Interviewer: The site centres on a leucine that follows a proline in a short helix, flanked by acidic residues. The target is a nitroreductase domain-containing protein from Bacteroidota, and the binder is a 63-residue minibinder.

The target reads: METSKIPFLKNRSYRRFDQSATIPLEHLESMVEAARLSPSSRNVQPIKFYLSNDPLLNREIFPALAWAGYLKEWEGPAEGERPSAYIILLHDKDVSAGYSCDHGIFAQSILLRAVELGWGGCMIASIKKSELQGVLELPVGLDPILVVALGKPIETVVVDNAVNGEIKYWREPDGTHHVPKRPMDELIYRNNR

The binder starts as: GISLEELKRETAGNPKAKAFLEELLAKGLRERALERSNRIIRRYMRQGKTRREAKEAVVKIMA

Modelled complex:
Amino acid sequence: METSKIPFLKNRSYRRFDQSATIPLEHLESMVEAARLSPSSRNVQPIKFYLSNDPLLNREIFPALAWAGYLKEWEGPAEGERPSAYIILLHDKDVSAGYSCDHGIFAQSILLRAVELGWGGCMIASIKKSELQGVLELPVGLDPILVVALGKPIETVVVDNAVNGEIKYWREPDGTHHVPKRPMDELIYRNNR
Amino acid sequence: GISLEELKRETAGNPKAKAFLEELLAKGLRERALERSNRIIRRYMRQGKTRREAKEAVVKIMA
């Protein structure tokens, strides 16, 4: 039996990176190829991708992103630890009025490919759309809907079993990041009869 | 558009912006930095800013 190695455990939401580690454009394009090969609802393919590994443009993109989550006093990574690249998913309204779950499918394919190439990242949905539209000089028909932040991770992220429904991610004093996951028997719906 | 000498002058009074520009130059990104800076300047001026205000925005982004 051939063993398939899909890197599910290495595919973590990383939020701190070695910002000096440049992701080659060819690697970003390879990640988009993984998205291109992914299923699209009714094969509509309504999403375009904007790629940046440019340090100055990255400085324009970063302020449009919200990093808060459960880490309330954290405003995102400090300079030097920010993403070294972004892939911004754009809904092309000239192709279709909607995109179903395509953005999630494509972003997950991007992240899995990033892990295969030695990178990591996270998805950021809380974004200042008007600011990004201006920074990227987007035409009216392209709407930014999701950002994939990318870089060389510098944090350790561990998956734990959630206890008593406690799903908030948290950090140890040494910086290890914990992501509690609901147990399988909670996720699999079963009728009592 | 903005020259490298002008960009160096504009960043000289801001240690963080100066350090960032020096980093870009050390990485061989001179042309990319000038191109992006000029796009920022044009964008701010289209929004009604003066050229001076647009250059200040470039420095703020680099800081």
């Amino acid at each position: 039996m051939e063993t398939s190695k899909i890197p599910f455990l290495k595919n973590r939401s990383y939020r701190r990176f070695d910002q000096s580690a440049t992701i080659p454009l060819e690697h970003l394009e390879s990640m988009v190829e993984a998205a291109r090969l992914s299923p699209s609802s009714r094969n509509v393919q309504p999403i375009k991708f904007y790629l940046s590994n440019d340090p100055l443009l990255n400085r324009e993109i970063f302020p449009a992103l919200a990093w808060a989550g459960y880490l309330k006093e954290w405003e995102g990574p400090a300079e030097g630890e920010r993403p070294s690249a972004y892939i911004i998913l754009l809904h092309d309204k000239d192709v279709s009025a909607g995109y179903s779950c395509d953005h999630g499918i494509f972003a997950q394919s991007i992240l899995l490919r990033a892990v295969e190439l030695g990178w990591g990242g996270c998805m950021i949905a809380s974004i200042k759309k008007s600011e990004l539209q201006g920074v990227l000089e987007l035409p009216v028909g392209l709407d930014p809907i999701l950002v994939v932040a990318l870089g060389k991770p510098i944090e350790t992220v561990v998956v734990d079993n959630a206890v008593n429904g406690e799903i908030k991610y948290w950090r140890e004093p040494d910086g290890t990041h914990h992501v509690p996951k609901r147990p399988m028997d909670e996720l699999i719906y079963r009728n009592n009869r | 558009g903005i020259s490298l000498e002008e960009l160096k002058r504009e960043t000289a009074g801001n240690p963080k912006a100066k350090a960032f520009l020096e980093e870009l130059l050390a990485k061989g990104l001179r042309e990319r930095a000038l191109e992006r800076s000029n796009r920022i300047i044009r964008r701010y001026m289209r929004q009604g800013k003066t050229r001076r205000e647009a250059k200040e925005a470039v420095v703020k982004i680099m800081a």

What evidence do we have?

Designer: Every structure and every verdict on binding is computed, not measured. Each mutant is compared with the parent, the best design up to that point.

Interviewer: The binder's Leu24, in its second helix, rests on the target's Pro55. What does L24W do?

Designer: Predicted affinity is much lower, and the mutant has no reliable placement on the target. The indole is probably too bulky for the space beside the proline.

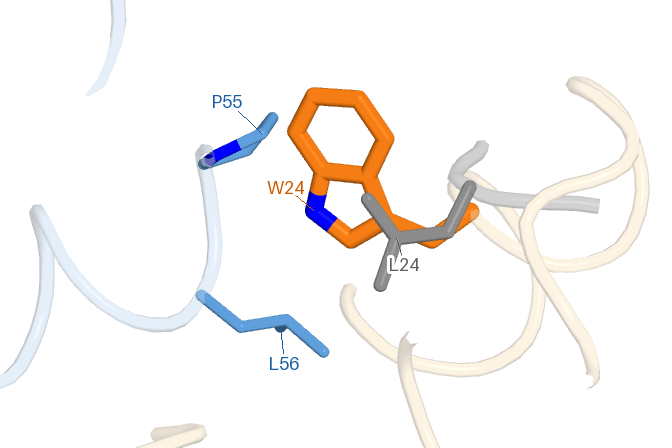
L24W beside the target's Pro55 and Leu56, with the old side chain gray, the new one orange and target residues blue. Dashes in these pictures mark polar contacts in a single prediction; some don't hold up in repeat predictions, and the text doesn't count them.

Interviewer: One turn away, Phe20 lies against the target's Pro55, Leu56 and Arg59. What about F20A?

Designer: It lowers predicted affinity sharply, leaving the binding position uncertain. A methyl group presumably cannot cover a surface that the ring spans.

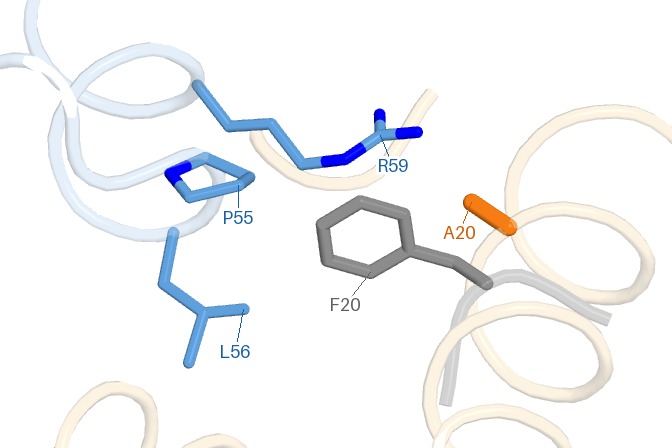
F20A with the target's Pro55, Leu56 and Arg59.

Interviewer: R46Y replaces an arginine in the binder's third helix that forms a salt bridge with the target's Glu137. How does it fare?

Designer: Predicted affinity is lower. The tyrosine finds no lasting partner, so the lost charge pair is the likely cost.

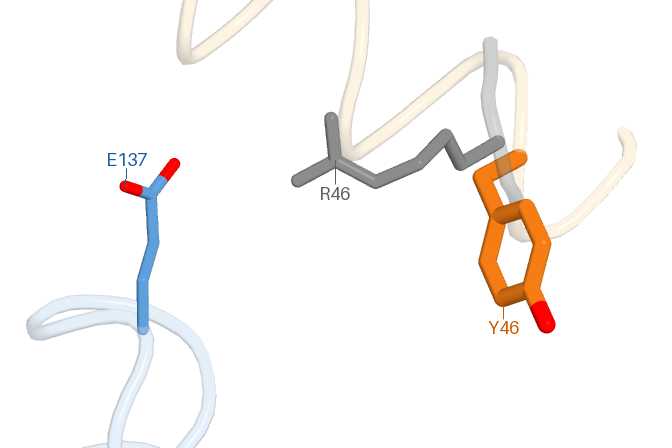
R46Y with the target's Glu137.

Interviewer: Ala33, in the same helix, only grazes the target's Leu56. And A33L?

Designer: Predicted affinity is higher, and this becomes the parent. The leucine still only brushes Leu56. The binder's Arg43 gains packing and a salt bridge with Glu137, while its Arg36 loses a bridge to Glu60 and its Met62 stops packing on Leu56. The larger side chain may shift how the helix sits, but the contacts give no clear explanation.

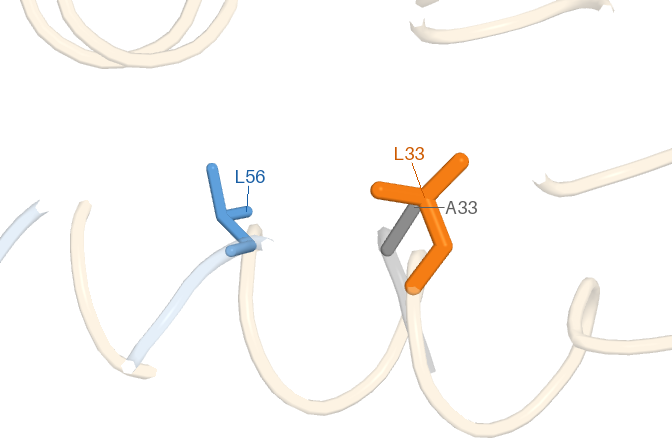
A33L with the target's Leu56.

Interviewer: Ile40 sits on the target's Leu56 and Glu60, and Arg43 pairs with Glu60 and Glu137. What happens with I40L+R43T?

Designer: The mutant has far lower predicted affinity and no dependable bound arrangement. Threonine cannot form those salt bridges, and leucine reshapes a central contact, so either change could be responsible.

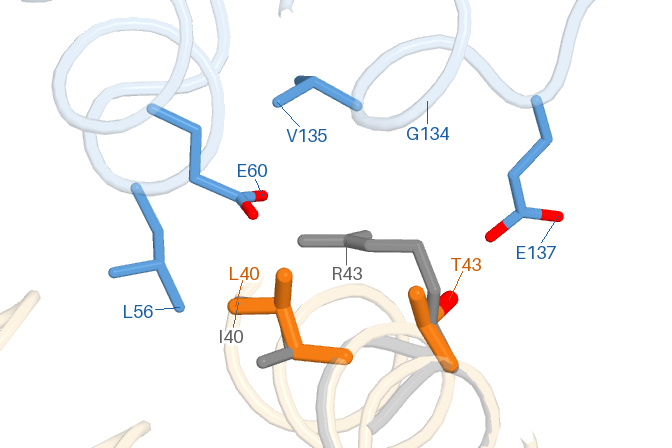
I40L+R43T laid onto the parent's pose, with the target's Leu56, Glu60, Gly134, Val135 and Glu137.

Interviewer: F20Y adds a hydroxyl to the ring that covers the target's Pro55, Leu56 and Arg59. What follows?

Designer: A steep fall in predicted affinity, with no well-defined complex. The hydroxyl may be crowded, or buried without a partner. With the alanine result, this suggests that the position needs a close fit.

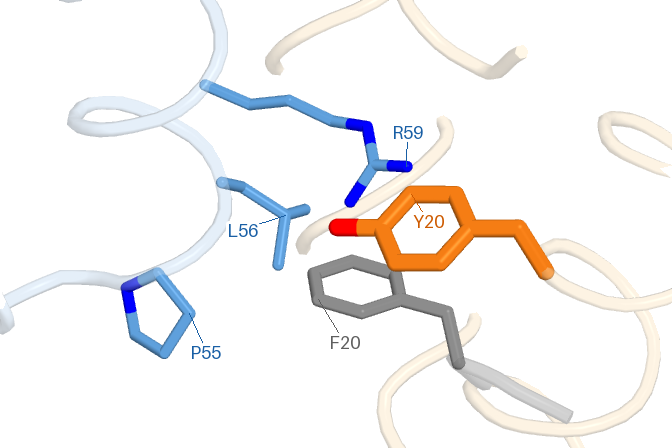
F20Y with the target's Pro55, Leu56 and Arg59.

Interviewer: F20L+R32Y changes that same ring, along with an arginine now in only faint contact with the target's Asp54. What comes of it?

Designer: Predicted affinity is much lower, and the binder cannot be placed with confidence. Losing the flat ring would fit the other results at position 20, but the tyrosine may contribute too.

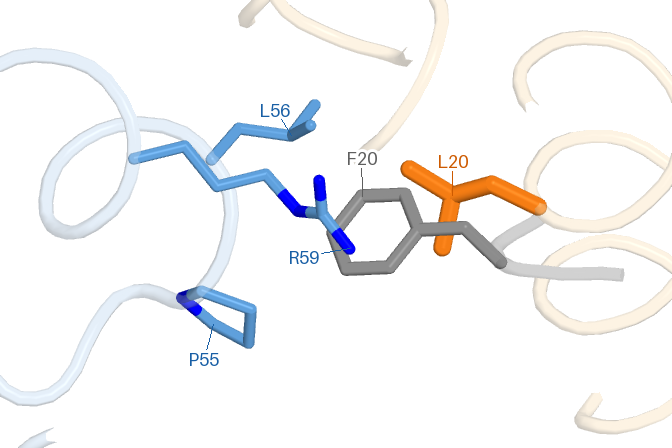
The F20L change with the target's Pro55, Leu56 and Arg59.

Interviewer: What about R32M alone, at that marginal contact with the target's Asp54?

Designer: This mutant has higher predicted affinity and takes over as parent, keeping Leu33. Met32 packs against Asp54, and the binder's Arg36 now does too. A slim, flexible chain may lie along this loop more easily than one ending in a broad guanidinium group.

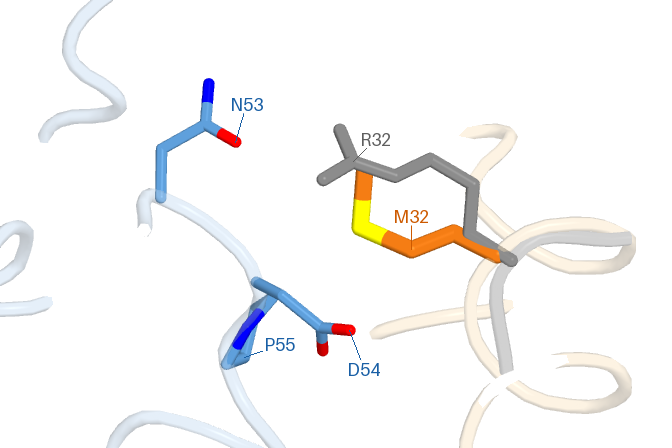
R32M with the target's Asn53, Asp54 and Pro55.

Interviewer: Met62, in the binder's fourth helix, makes a backbone hydrogen bond to the target's Arg59. How does M62L compare?

Designer: Predicted affinity is far lower. Leu62 keeps the hydrogen bond and even packs on the target's Leu56, but Phe20 loses its own contact with that leucine. The binder's Lys27 also loses a hydrogen bond to the backbone of the target's Ser20. The branched side chain may displace better contacts than it adds.

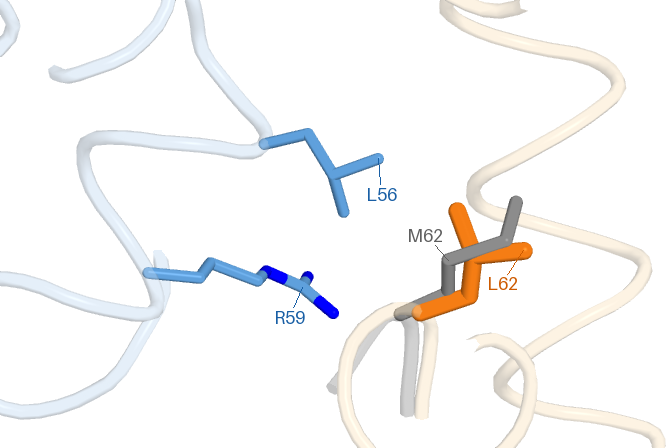
M62L with the target's Leu56 and Arg59.

Interviewer: And M62Q, at the same backbone link to the target's Arg59?

Designer: Again predicted affinity is much lower, this time without a settled pose. Glutamine is unbranched near the backbone but polar at its tip. Taken with leucine, that suggests a need for both flexibility and nonpolar character.

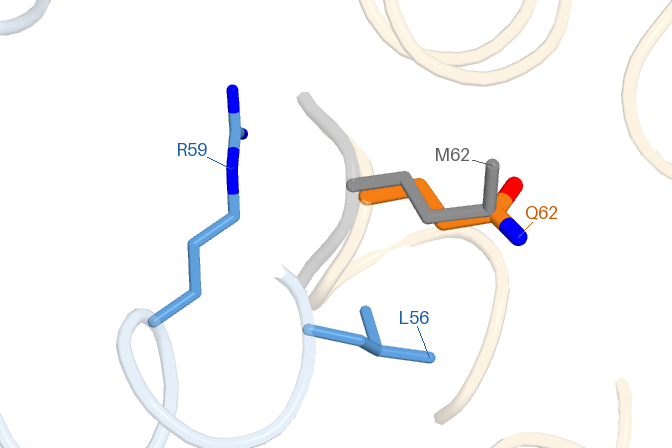
M62Q with the target's Leu56 and Arg59.

Interviewer: Arg36 lies across the target's Asp54, Leu56 and Leu57, with a salt bridge to Asp54. What does R36E do?

Designer: Predicted affinity is about the same, so the parent stays. Glu36 still packs on both leucines, though its charge sits near Asp54 and Glu60. The binder's Arg39 gains a salt bridge to Glu60 and a hydrogen bond to the backbone of Val135, while Arg43 loses its bridge to Glu137. These shifts may offset one another, or packing may matter more than charge here.

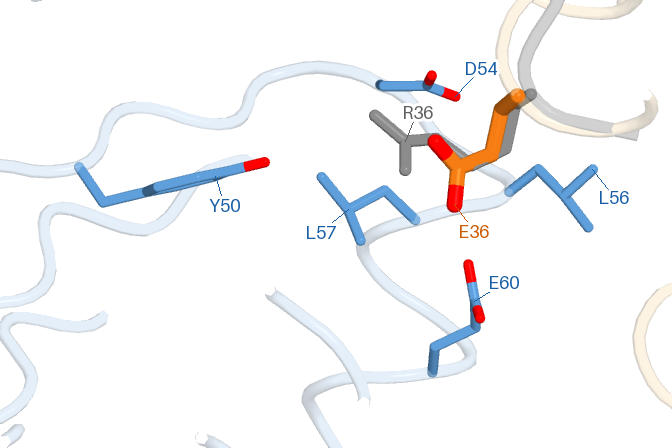
R36E with the target's Tyr50, Asp54, Leu56, Leu57 and Glu60.

Interviewer: In this parent, Phe20 still meets the target's Pro55, Leu56 and Arg59. How does F20A fare in this setting?

Designer: It is far lower in predicted affinity here too. The alanine only skims Arg59, and the binder's Ile61 loses its backbone hydrogen bond to that arginine. The ring thus seems to support neighbouring contacts as well as its own.

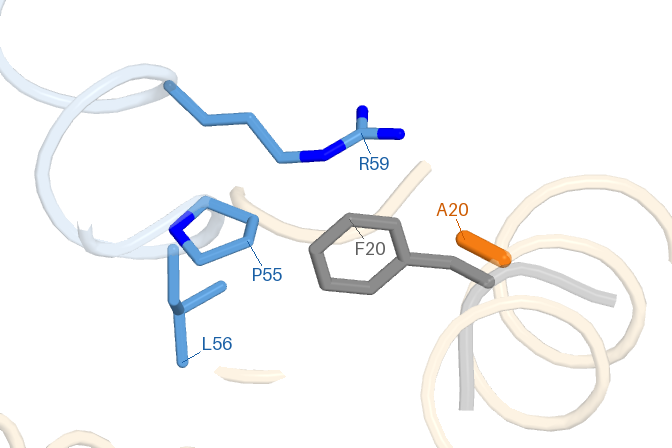
F20A in the updated parent, with the target's Pro55, Leu56 and Arg59.

Interviewer: R36T+S37A changes the arginine over the target's Asp54, Leu56 and Leu57, plus a serine that scarcely reaches Leu56. What is the result?

Designer: Predicted affinity is higher, and both changes join Leu33 and Met32 in the parent. Thr36 hydrogen-bonds to Asp54 while packing on it and both leucines, and the binder's Arg39 gains a hydrogen bond to the target's Tyr50. Ala37 stays marginal. Threonine's hydroxyl and methyl plausibly suit this mixed surface, and alanine favors helices, but their contributions cannot be separated.

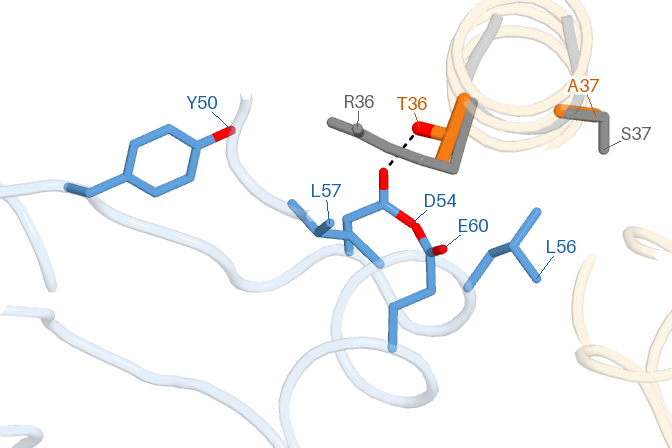
R36T+S37A with the target's Tyr50, Asp54, Leu56, Leu57 and Glu60.

Interviewer: Ala37 lightly touches the target's Leu56, and Ile40 packs on Leu56 and Glu60. What about A37L+I40N?

Designer: Predicted affinity drops a long way, and no trustworthy pose emerges. Asparagine puts a polar group against Leu56, while the added leucine may crowd the helices. Either could account for it.

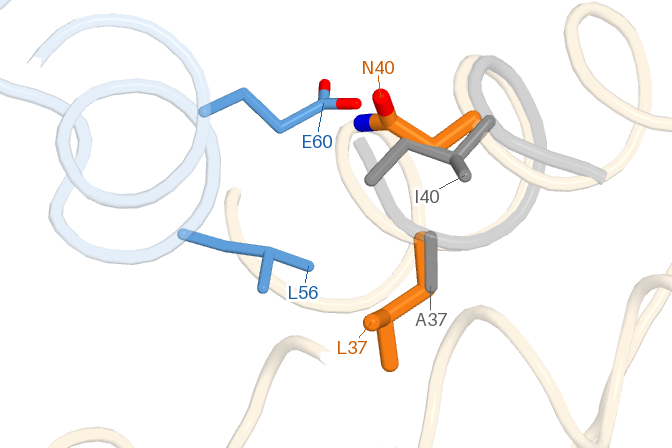
A37L+I40N laid onto the parent's pose, with the target's Leu56 and Glu60.

Interviewer: Met32 leans on the target's Asp54. How does M32K turn out?

Designer: Predicted affinity is essentially unchanged, and methionine stays. Lysine also packs on Asp54, without forming a salt bridge. That suggests a slender chain counts for more here than charge.

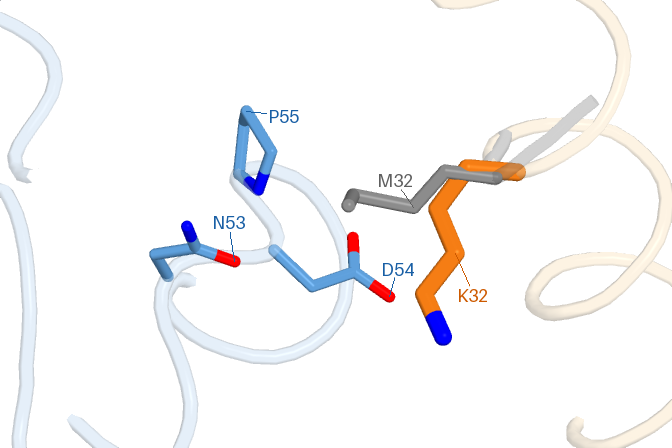
M32K with the target's Asn53, Asp54 and Pro55.

Interviewer: Which design is best overall?

Designer: The one carrying R32M+A33L+R36T+S37A. Its predicted affinity is much higher than the starting design's, and its interface is modelled with confidence. Leu33 now packs on the target's Leu56.

Its sequence is: GISLEELKRETAGNPKAKAFLEELLAKGLREMLLETANRIIRRYMRQGKTRREAKEAVVKIMA

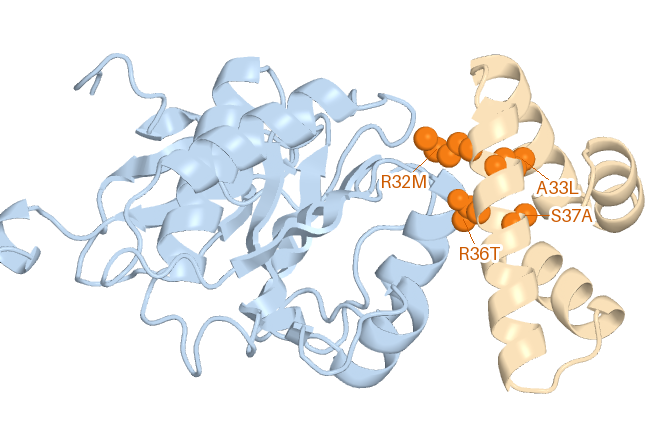
The final complex, with the target pale blue, the binder pale orange and the changed side chains as orange spheres.

Interviewer: So what does this target want from a binder?

Designer: The predictions favor closely fitted nonpolar cover for its Pro55 and Leu56. In the binder, that means phenylalanine at 20, leucine at 24 and 33, and probably isoleucine at 40, which is only ever changed alongside another residue. Methionine is preferred at 62, whose backbone joins that of Ile61 in bonding to the target's Arg59.

Beside the target's Asp54, they favor a slender methionine or lysine at 32, and threonine at 36 combined with alanine at 37. Arginines at 39, 43 and 46 meet the acidic edge formed by the target's Glu60 and Glu137, with direct evidence of benefit only at 46.

They weigh against shrinking or hydroxylating the ring at 20, a bulky aromatic at 24, a branched or polar replacement at 62, and giving up the positive charge at 46.